Engineer: The target is a putative restriction endonuclease domain-containing protein from Cyanophyceae.

Target sequence: MNTLVADKLCSFEDYLQYDDGSANRYELVNGKLEVMNPPRLEHFLIARFLEKALESEINRKSLEWICFKDAGIRTGPQKSRLADICVVTLEQAQELTQKSLVFQTPPLLVVEVVSPESVNRDYRYKRSEYAAAEIVEYWIVDPILNKLSILRLEEGFYEETVLTASQPIVSQVFPELTLTVDQVLAAGNLGA

Starting binder: SRLERASAAVREIYERYRERYGEAAARAYARFERVVEAGDPDLDDPLELLVDSMRVYFDYREWR

Predicted structure:
Amino acid sequence: MNTLVADKLCSFEDYLQYDDGSANRYELVNGKLEVMNPPRLEHFLIARFLEKALESEINRKSLEWICFKDAGIRTGPQKSRLADICVVTLEQAQELTQKSLVFQTPPLLVVEVVSPESVNRDYRYKRSEYAAAEIVEYWIVDPILNKLSILRLEEGFYEETVLTASQPIVSQVFPELTLTVDQVLAAGNLGA
Amino acid sequence: SRLERASAAVREIYERYRERYGEAAARAYARFERVVEAGDPDLDDPLELLVDSMRVYFDYREWR
């Protein structure tokens, strides 16, 4: 159990090199390492569906972009988040060749899928950090409340649009995307 | 009250950053006024988000 390391302030450079021999994933939050729970099945399936859908749109439009799962995003001097999904340019990704997958330039899009333990993190803390980091579009996919929030950066702050049910996802990053909220949320169910 | 604390926090942030980041500070203050004018009965959540956003925004700018 590595609780002593969790209490000690960790620089961003320490975070990039952190290895306790475990398979755990960590976020850096104000200099503290916070361990991430394994994903719930519903959360994993929604994120996987979205990653595939966005990659398909990237390919269809021949965009020089890459979609990543679980990539890091530095949001402050001692802050680094793990994004369920982020979309970056090929050039941004190439800058990290042979380095840790932690972006220090803003992704084009970040998507977080809400789980019971992440509600405040997604709707409050990551929202503020991603806006400050100048991430132009942030989606919060909420299978608990059955909604999808599109947060668009407007002069340093997010303007929120809440979408539900059969409403189409309206994105400035992916203006031709043809997905509805229902399609995204249904991916979390292994029903017939 | 939470409104009084949020108002004080927003004003303090505005005064601290208005000289270096005047346009951004003015936009943040204007956003605060819109949240208050909306009269949301659950005002605490929008105010907490705004104060958090303002603090994080300027902390980020100072770091960069």

Analyst: All structures and outcomes here are model predictions, so experiments might show something different.

Engineer: Is Arg34Tyr + Asp52Trp likely to make the binder stickier?

Analyst: No, likely far less sticky. Asp52, on the binder's third helix, forms a salt bridge with target Arg124. Tryptophan lies against Arg124 and Tyr125 but cannot pair with the charge, which may explain the loss. Position 34 has no stable contact either way.

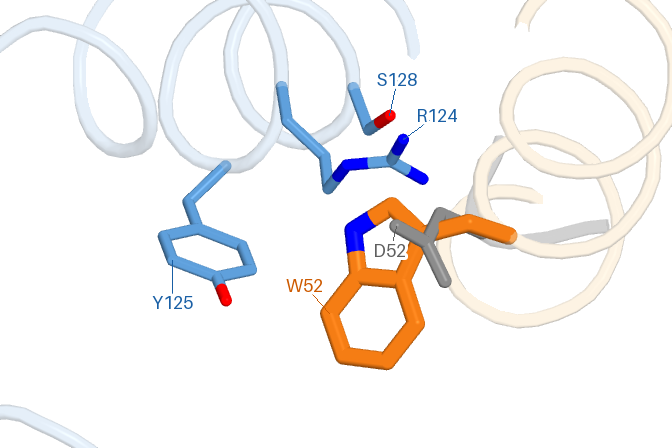
Asp52Trp is shown with the old side chain gray, the new one orange, and target Arg124, Tyr125 and Ser128 blue. The close-ups each come from a single predicted structure, whose polar contacts are dashed; the description keeps to bonds found in a majority of the models.

Engineer: Would Ala28Glu + Glu48Lys bind better or worse than the incumbent, our starting design?

Analyst: Far worse, by prediction. Lys48 still meets target Arg124, but like charges replace a salt bridge. Glu28, on the second helix, keeps alanine's contact with target Phe157 while putting a charge beside that ring. Binder Arg31 loses its contact with the ring and Tyr57 gains one. Either edit could be costly.

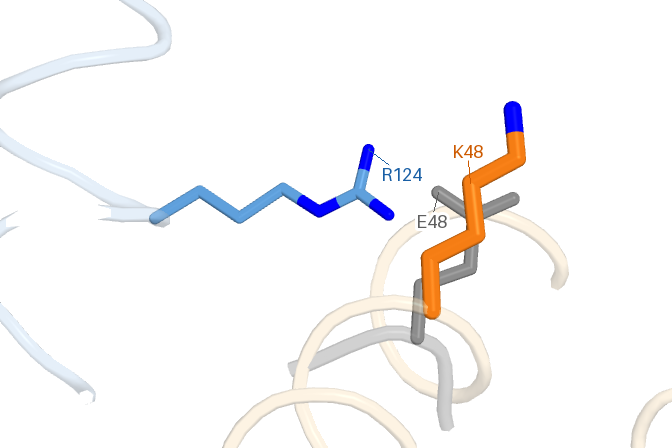
Glu48Lys is shown with target Arg124.

Engineer: Is the binder worse after Leu49Ser + Asp52Glu?

Analyst: No, predicted binding is about the same, so the incumbent stays. Leu49 rests against target Arg124 and Arg127, whereas serine only grazes the surface. Glu52 also makes just glancing contact, without the salt bridge. The contacts don't explain why these losses are tolerated.

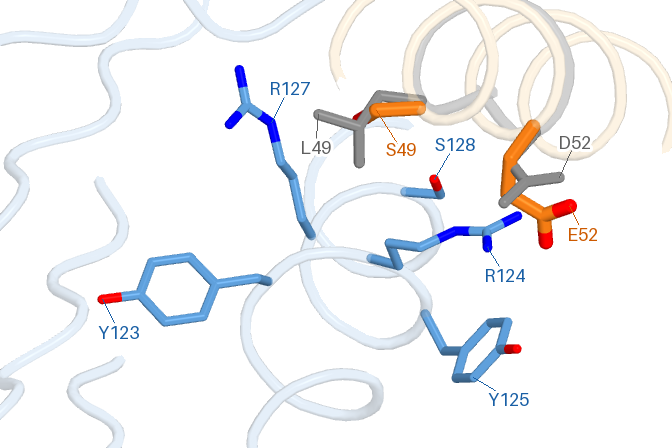
Leu49Ser + Asp52Glu is shown with target Tyr123, Arg124, Tyr125, Arg127 and Ser128.

Engineer: Is Arg61Tyr + Trp63Ile likely to improve its grip?

Analyst: No, it likely weakens it greatly. At the third helix's end, Arg61 pairs with target Glu134 and hydrogen-bonds to the Ala132 backbone, while Trp63 covers target Arg74, Gly76 and Pro77. The variant cannot be placed reliably, so I can only infer that the charge, the broad ring or both matter.

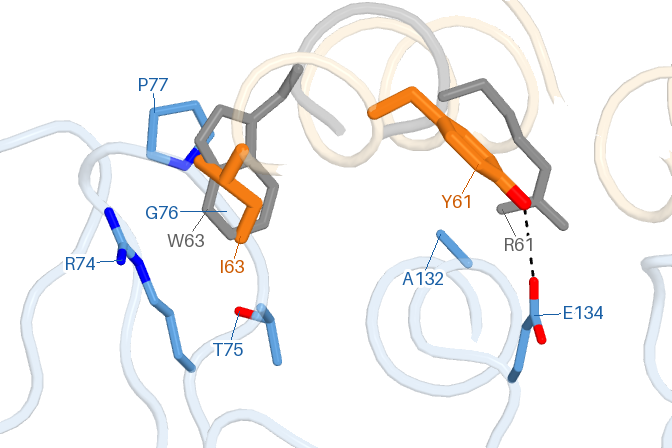
Arg61Tyr + Trp63Ile is shown with target Arg74, Thr75, Gly76, Pro77, Ala132 and Glu134.

Engineer: Would Arg31Pro + Leu49Ile bind better or worse than the incumbent?

Analyst: Much worse, as modelled. Binder Arg31 lies against target Phe157, hydrogen-bonds to the Tyr158 backbone and pairs with Glu159. Proline does none of this and may distort the second helix. Ile49 keeps leucine's contact with target Arg127 but loses Arg124.

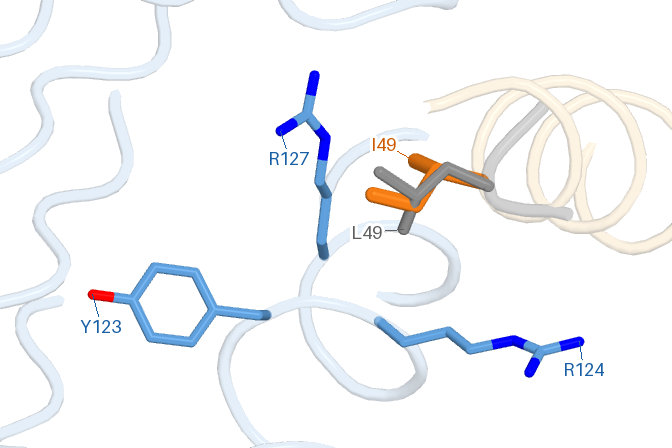
Leu49Ile is shown with target Tyr123, Arg124 and Arg127.

Engineer: Does Arg27Asp + Tyr57Arg leave us with a worse binder?

Analyst: Yes, it is predicted to bind far worse. Asp27 loses arginine's salt bridge to target Glu155 and may be repelled by it. Tyr57 rests on target Gly156, whereas Arg57 reaches the Glu155 backbone and Phe157. Binder Arg61 also loses its links to target Ala132 and Glu134.

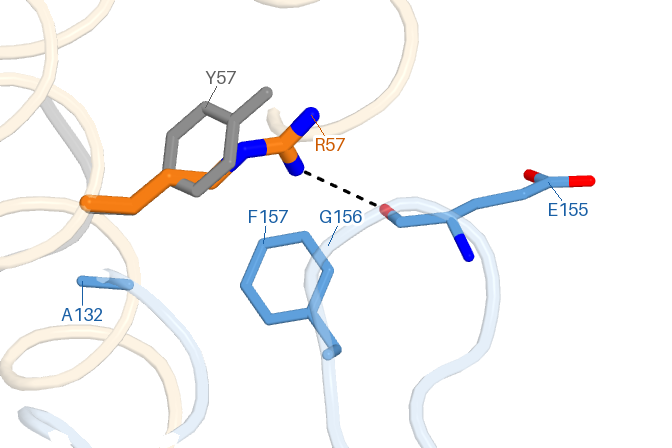
Tyr57Arg is shown with target Ala132, Glu155, Gly156 and Phe157.

Engineer: Is Arg27Lys + Tyr57Arg likely to be stickier?

Analyst: No, likely far less sticky. Lys27 preserves the bridge to target Glu155, which points suspicion at Arg57. It hydrogen-bonds to the target backbone at Ala131 and Gly156, but a flat ring may suit that glycine better than a flexible, charged chain.

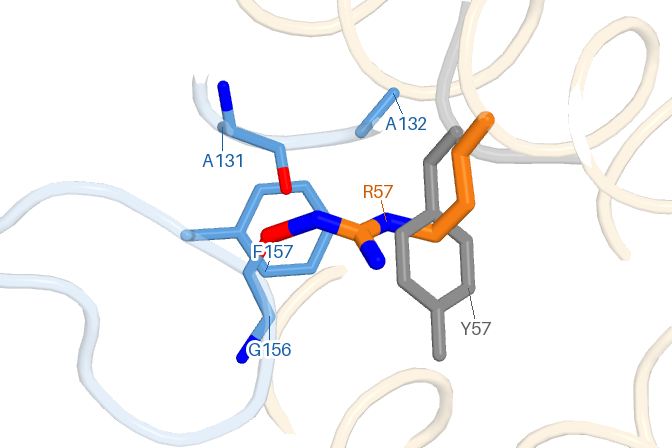
Tyr57Arg is shown with target Ala131, Ala132, Gly156 and Phe157.

Engineer: Would Arg2Val + Gly39Asn bind better or worse?

Analyst: Better, by prediction, and both edits enter the incumbent. Position 2 is in the binder's first helix and 39 is in a loop. Neither holds a stable target contact before or after, so the contacts don't explain the gain.

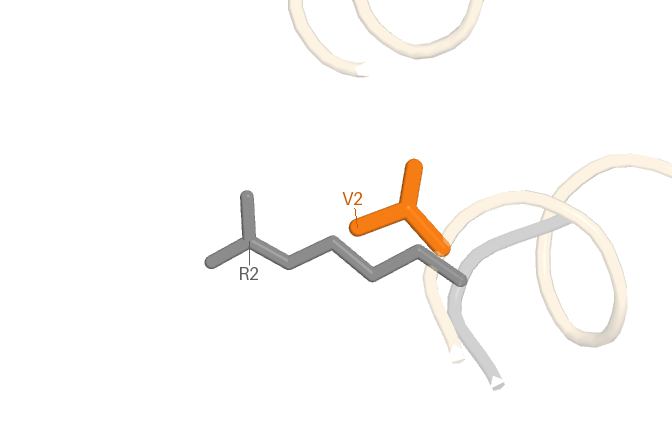
Arg2Val is shown with no target residue near enough to draw.

Engineer: Is the binder worse after Arg31Glu + Asp52Asn than this new incumbent?

Analyst: Yes, computed binding is far worse, with no dependable placement on the target. Glu31 reverses the charge that pairs with target Glu159, and Asn52 removes the one that pairs with target Arg124. Losing that complementarity is a plausible cause.

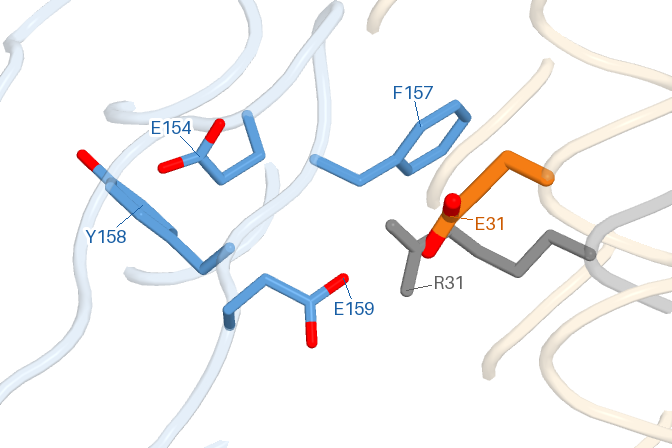
Arg31Glu is shown with target Glu154, Phe157, Tyr158 and Glu159.

Engineer: Is Tyr57Ser + Trp63Gly likely to tighten binding?

Analyst: No, it is expected to loosen it greatly, and the bound arrangement is uncertain. The edits remove the rings covering target Gly156 and the patch around Gly76. Glycine leaves backbone exposed for a ring to lie on, and such small replacements probably cannot reach it.

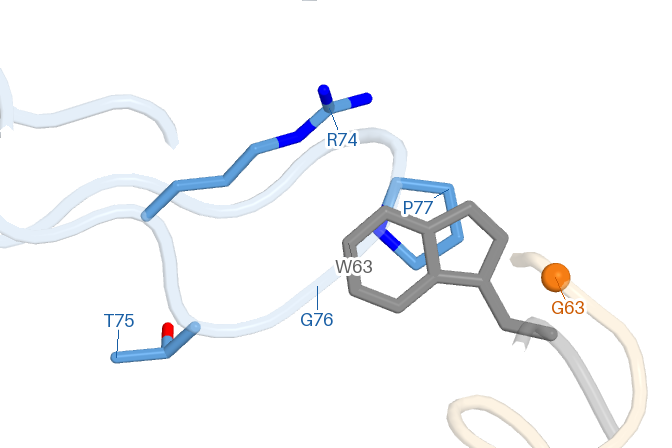
Trp63Gly is shown with target Arg74, Thr75, Gly76 and Pro77.

Engineer: Would Asp52Trp + Met54Tyr bind better or worse than the incumbent?

Analyst: Far worse in the prediction, which gives no trustworthy pose. Tryptophan again removes the acid facing target Arg124. Binder Met54 fits against target Phe157, where a stiffer, larger tyrosine might crowd the interface. This round cannot separate the two effects.

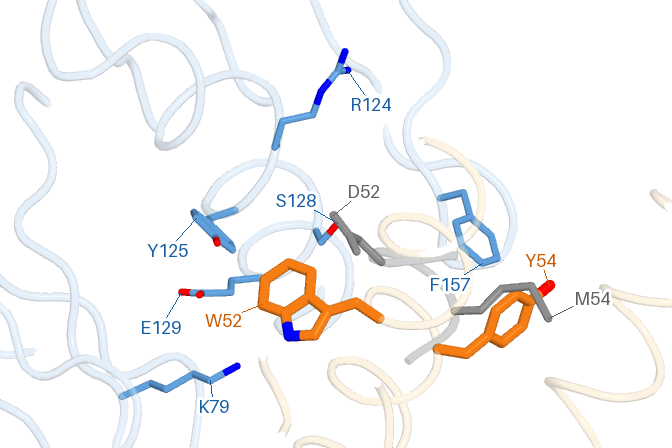
Asp52Trp + Met54Tyr is shown with target Lys79, Arg124, Tyr125, Ser128, Glu129 and Phe157.

Engineer: Does Val35Leu + Asp52Glu make it a worse binder?

Analyst: No, it is predicted to bind better, and both edits carry forward. Glu52 keeps the salt bridge to target Arg124, and its longer chain also meets Tyr125. Position 35, on the second helix, has no lasting target contact either way. The extra reach may help, but Asp52Glu brings no gain alongside Leu49Ser, so it cannot take sole credit.

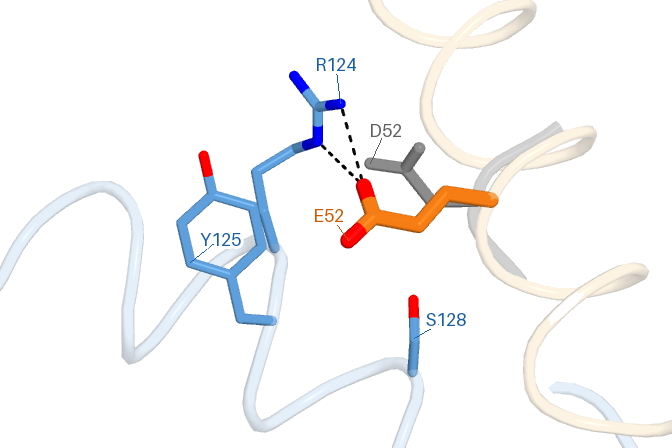
Asp52Glu is shown with target Arg124, Tyr125 and Ser128.

Engineer: Is Ala8Pro + Tyr57Asp likely to make it stickier?

Analyst: No, likely much less sticky. Asp57 gives up the ring's contact with target Gly156 and only brushes Ala132. Position 8 stays off the interface, though proline could disrupt the first helix. The binder shifts, and its Glu48 loses the bridge to target Arg124.

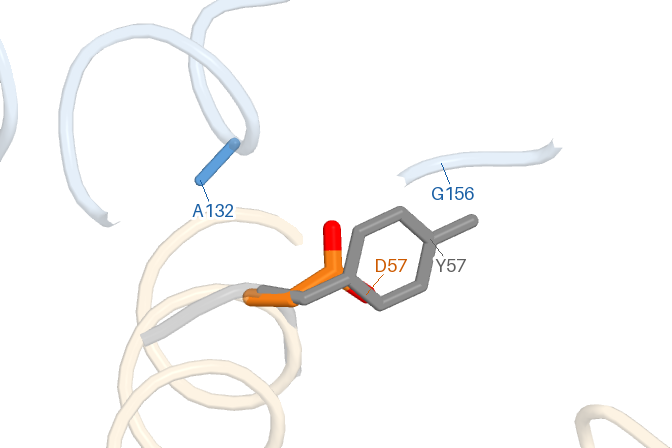
Tyr57Asp is shown with target Ala132 and Gly156.

Engineer: Would Ser53Thr + Tyr60Phe bind better or worse?

Analyst: Far worse, as modelled. Binder Ser53 hydrogen-bonds to target Ser128 and sits against Phe157, perhaps leaving no room for threonine's methyl. Binder Tyr60 covers target Thr75, Ala132 and Ala133, and phenylalanine removes only its hydroxyl. The variant has no reliable pose, so the cause remains uncertain.

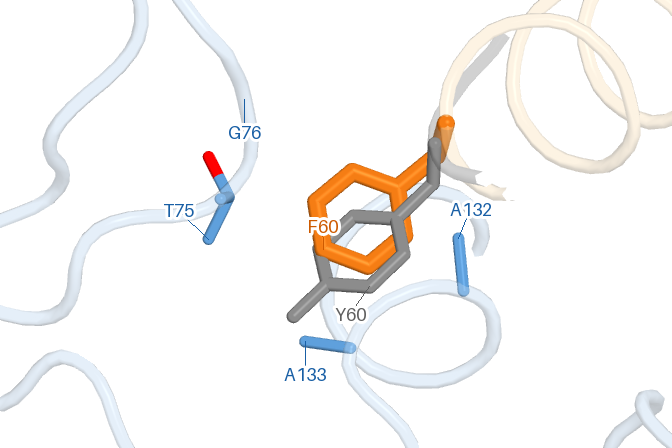
Tyr60Phe is shown with target Thr75, Gly76, Ala132 and Ala133.

Engineer: Is the binder worse after Arg18Lys + Ala28Gly?

Analyst: No, expected binding is about the same, and the incumbent stays. Position 18, on the first helix, has no stable target contact with either residue. Gly28 only skims target Phe157, suggesting that alanine's contact there is dispensable.

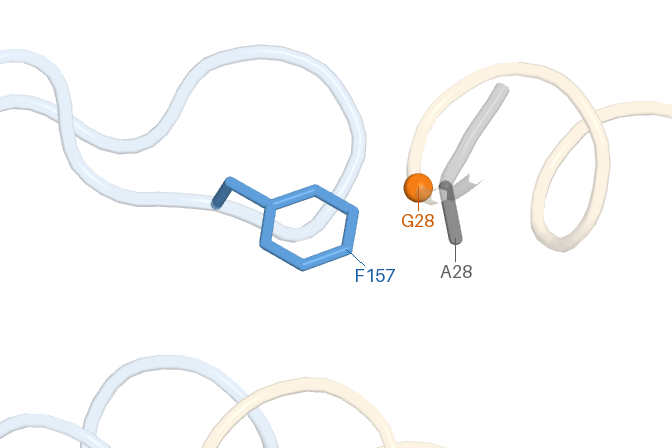
Ala28Gly is shown with target Phe157.

Engineer: Which design is best overall?

Analyst: The one carrying Arg2Val + Val35Leu + Gly39Asn + Asp52Glu. It is predicted to bind far better than the start, with a confidently modelled interface.

Final binder: SVLERASAAVREIYERYRERYGEAAARAYARFERLVEANDPDLDDPLELLVESMRVYFDYREWR

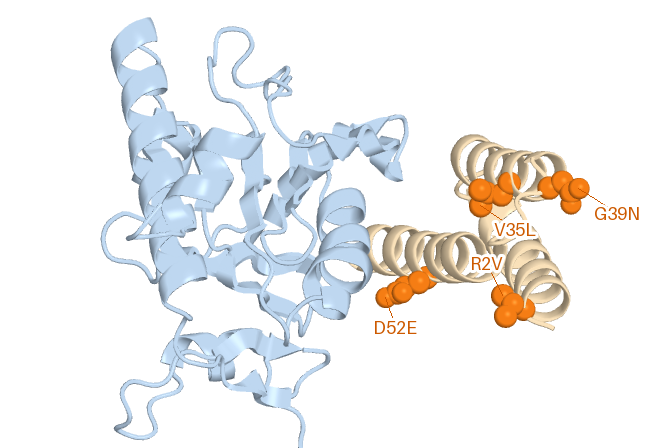
The final complex is shown with the target pale blue, the binder pale orange and the side chains that differ from the start as orange spheres.

Engineer: What does this target want from a binder?

Analyst: The predictions favor matched charges: binder Glu48 and Glu52 against target Arg124, and binder Arg27, Arg31 and Arg61 against target Glu155, Glu159 and Glu134, respectively.

They also favor aromatic rings along the third helix, with Tyr57 on target Gly156, Tyr60 on target Thr75, Ala132 and Ala133, and Trp63 on target Arg74, Gly76 and Pro77. Binder Ala28, Arg31, Leu50, Ser53 and Met54 surround target Phe157, with the small serine also bonding to target Ser128. Binder Leu49 and Val56 add nonpolar packing along the target helix.

Because the edits come in pairs, individual effects remain inferences. Still, the predictions argue against reversing those charges, replacing the rings with small or charged side chains, adding bulk around target Phe157, or putting proline in the binder's helices.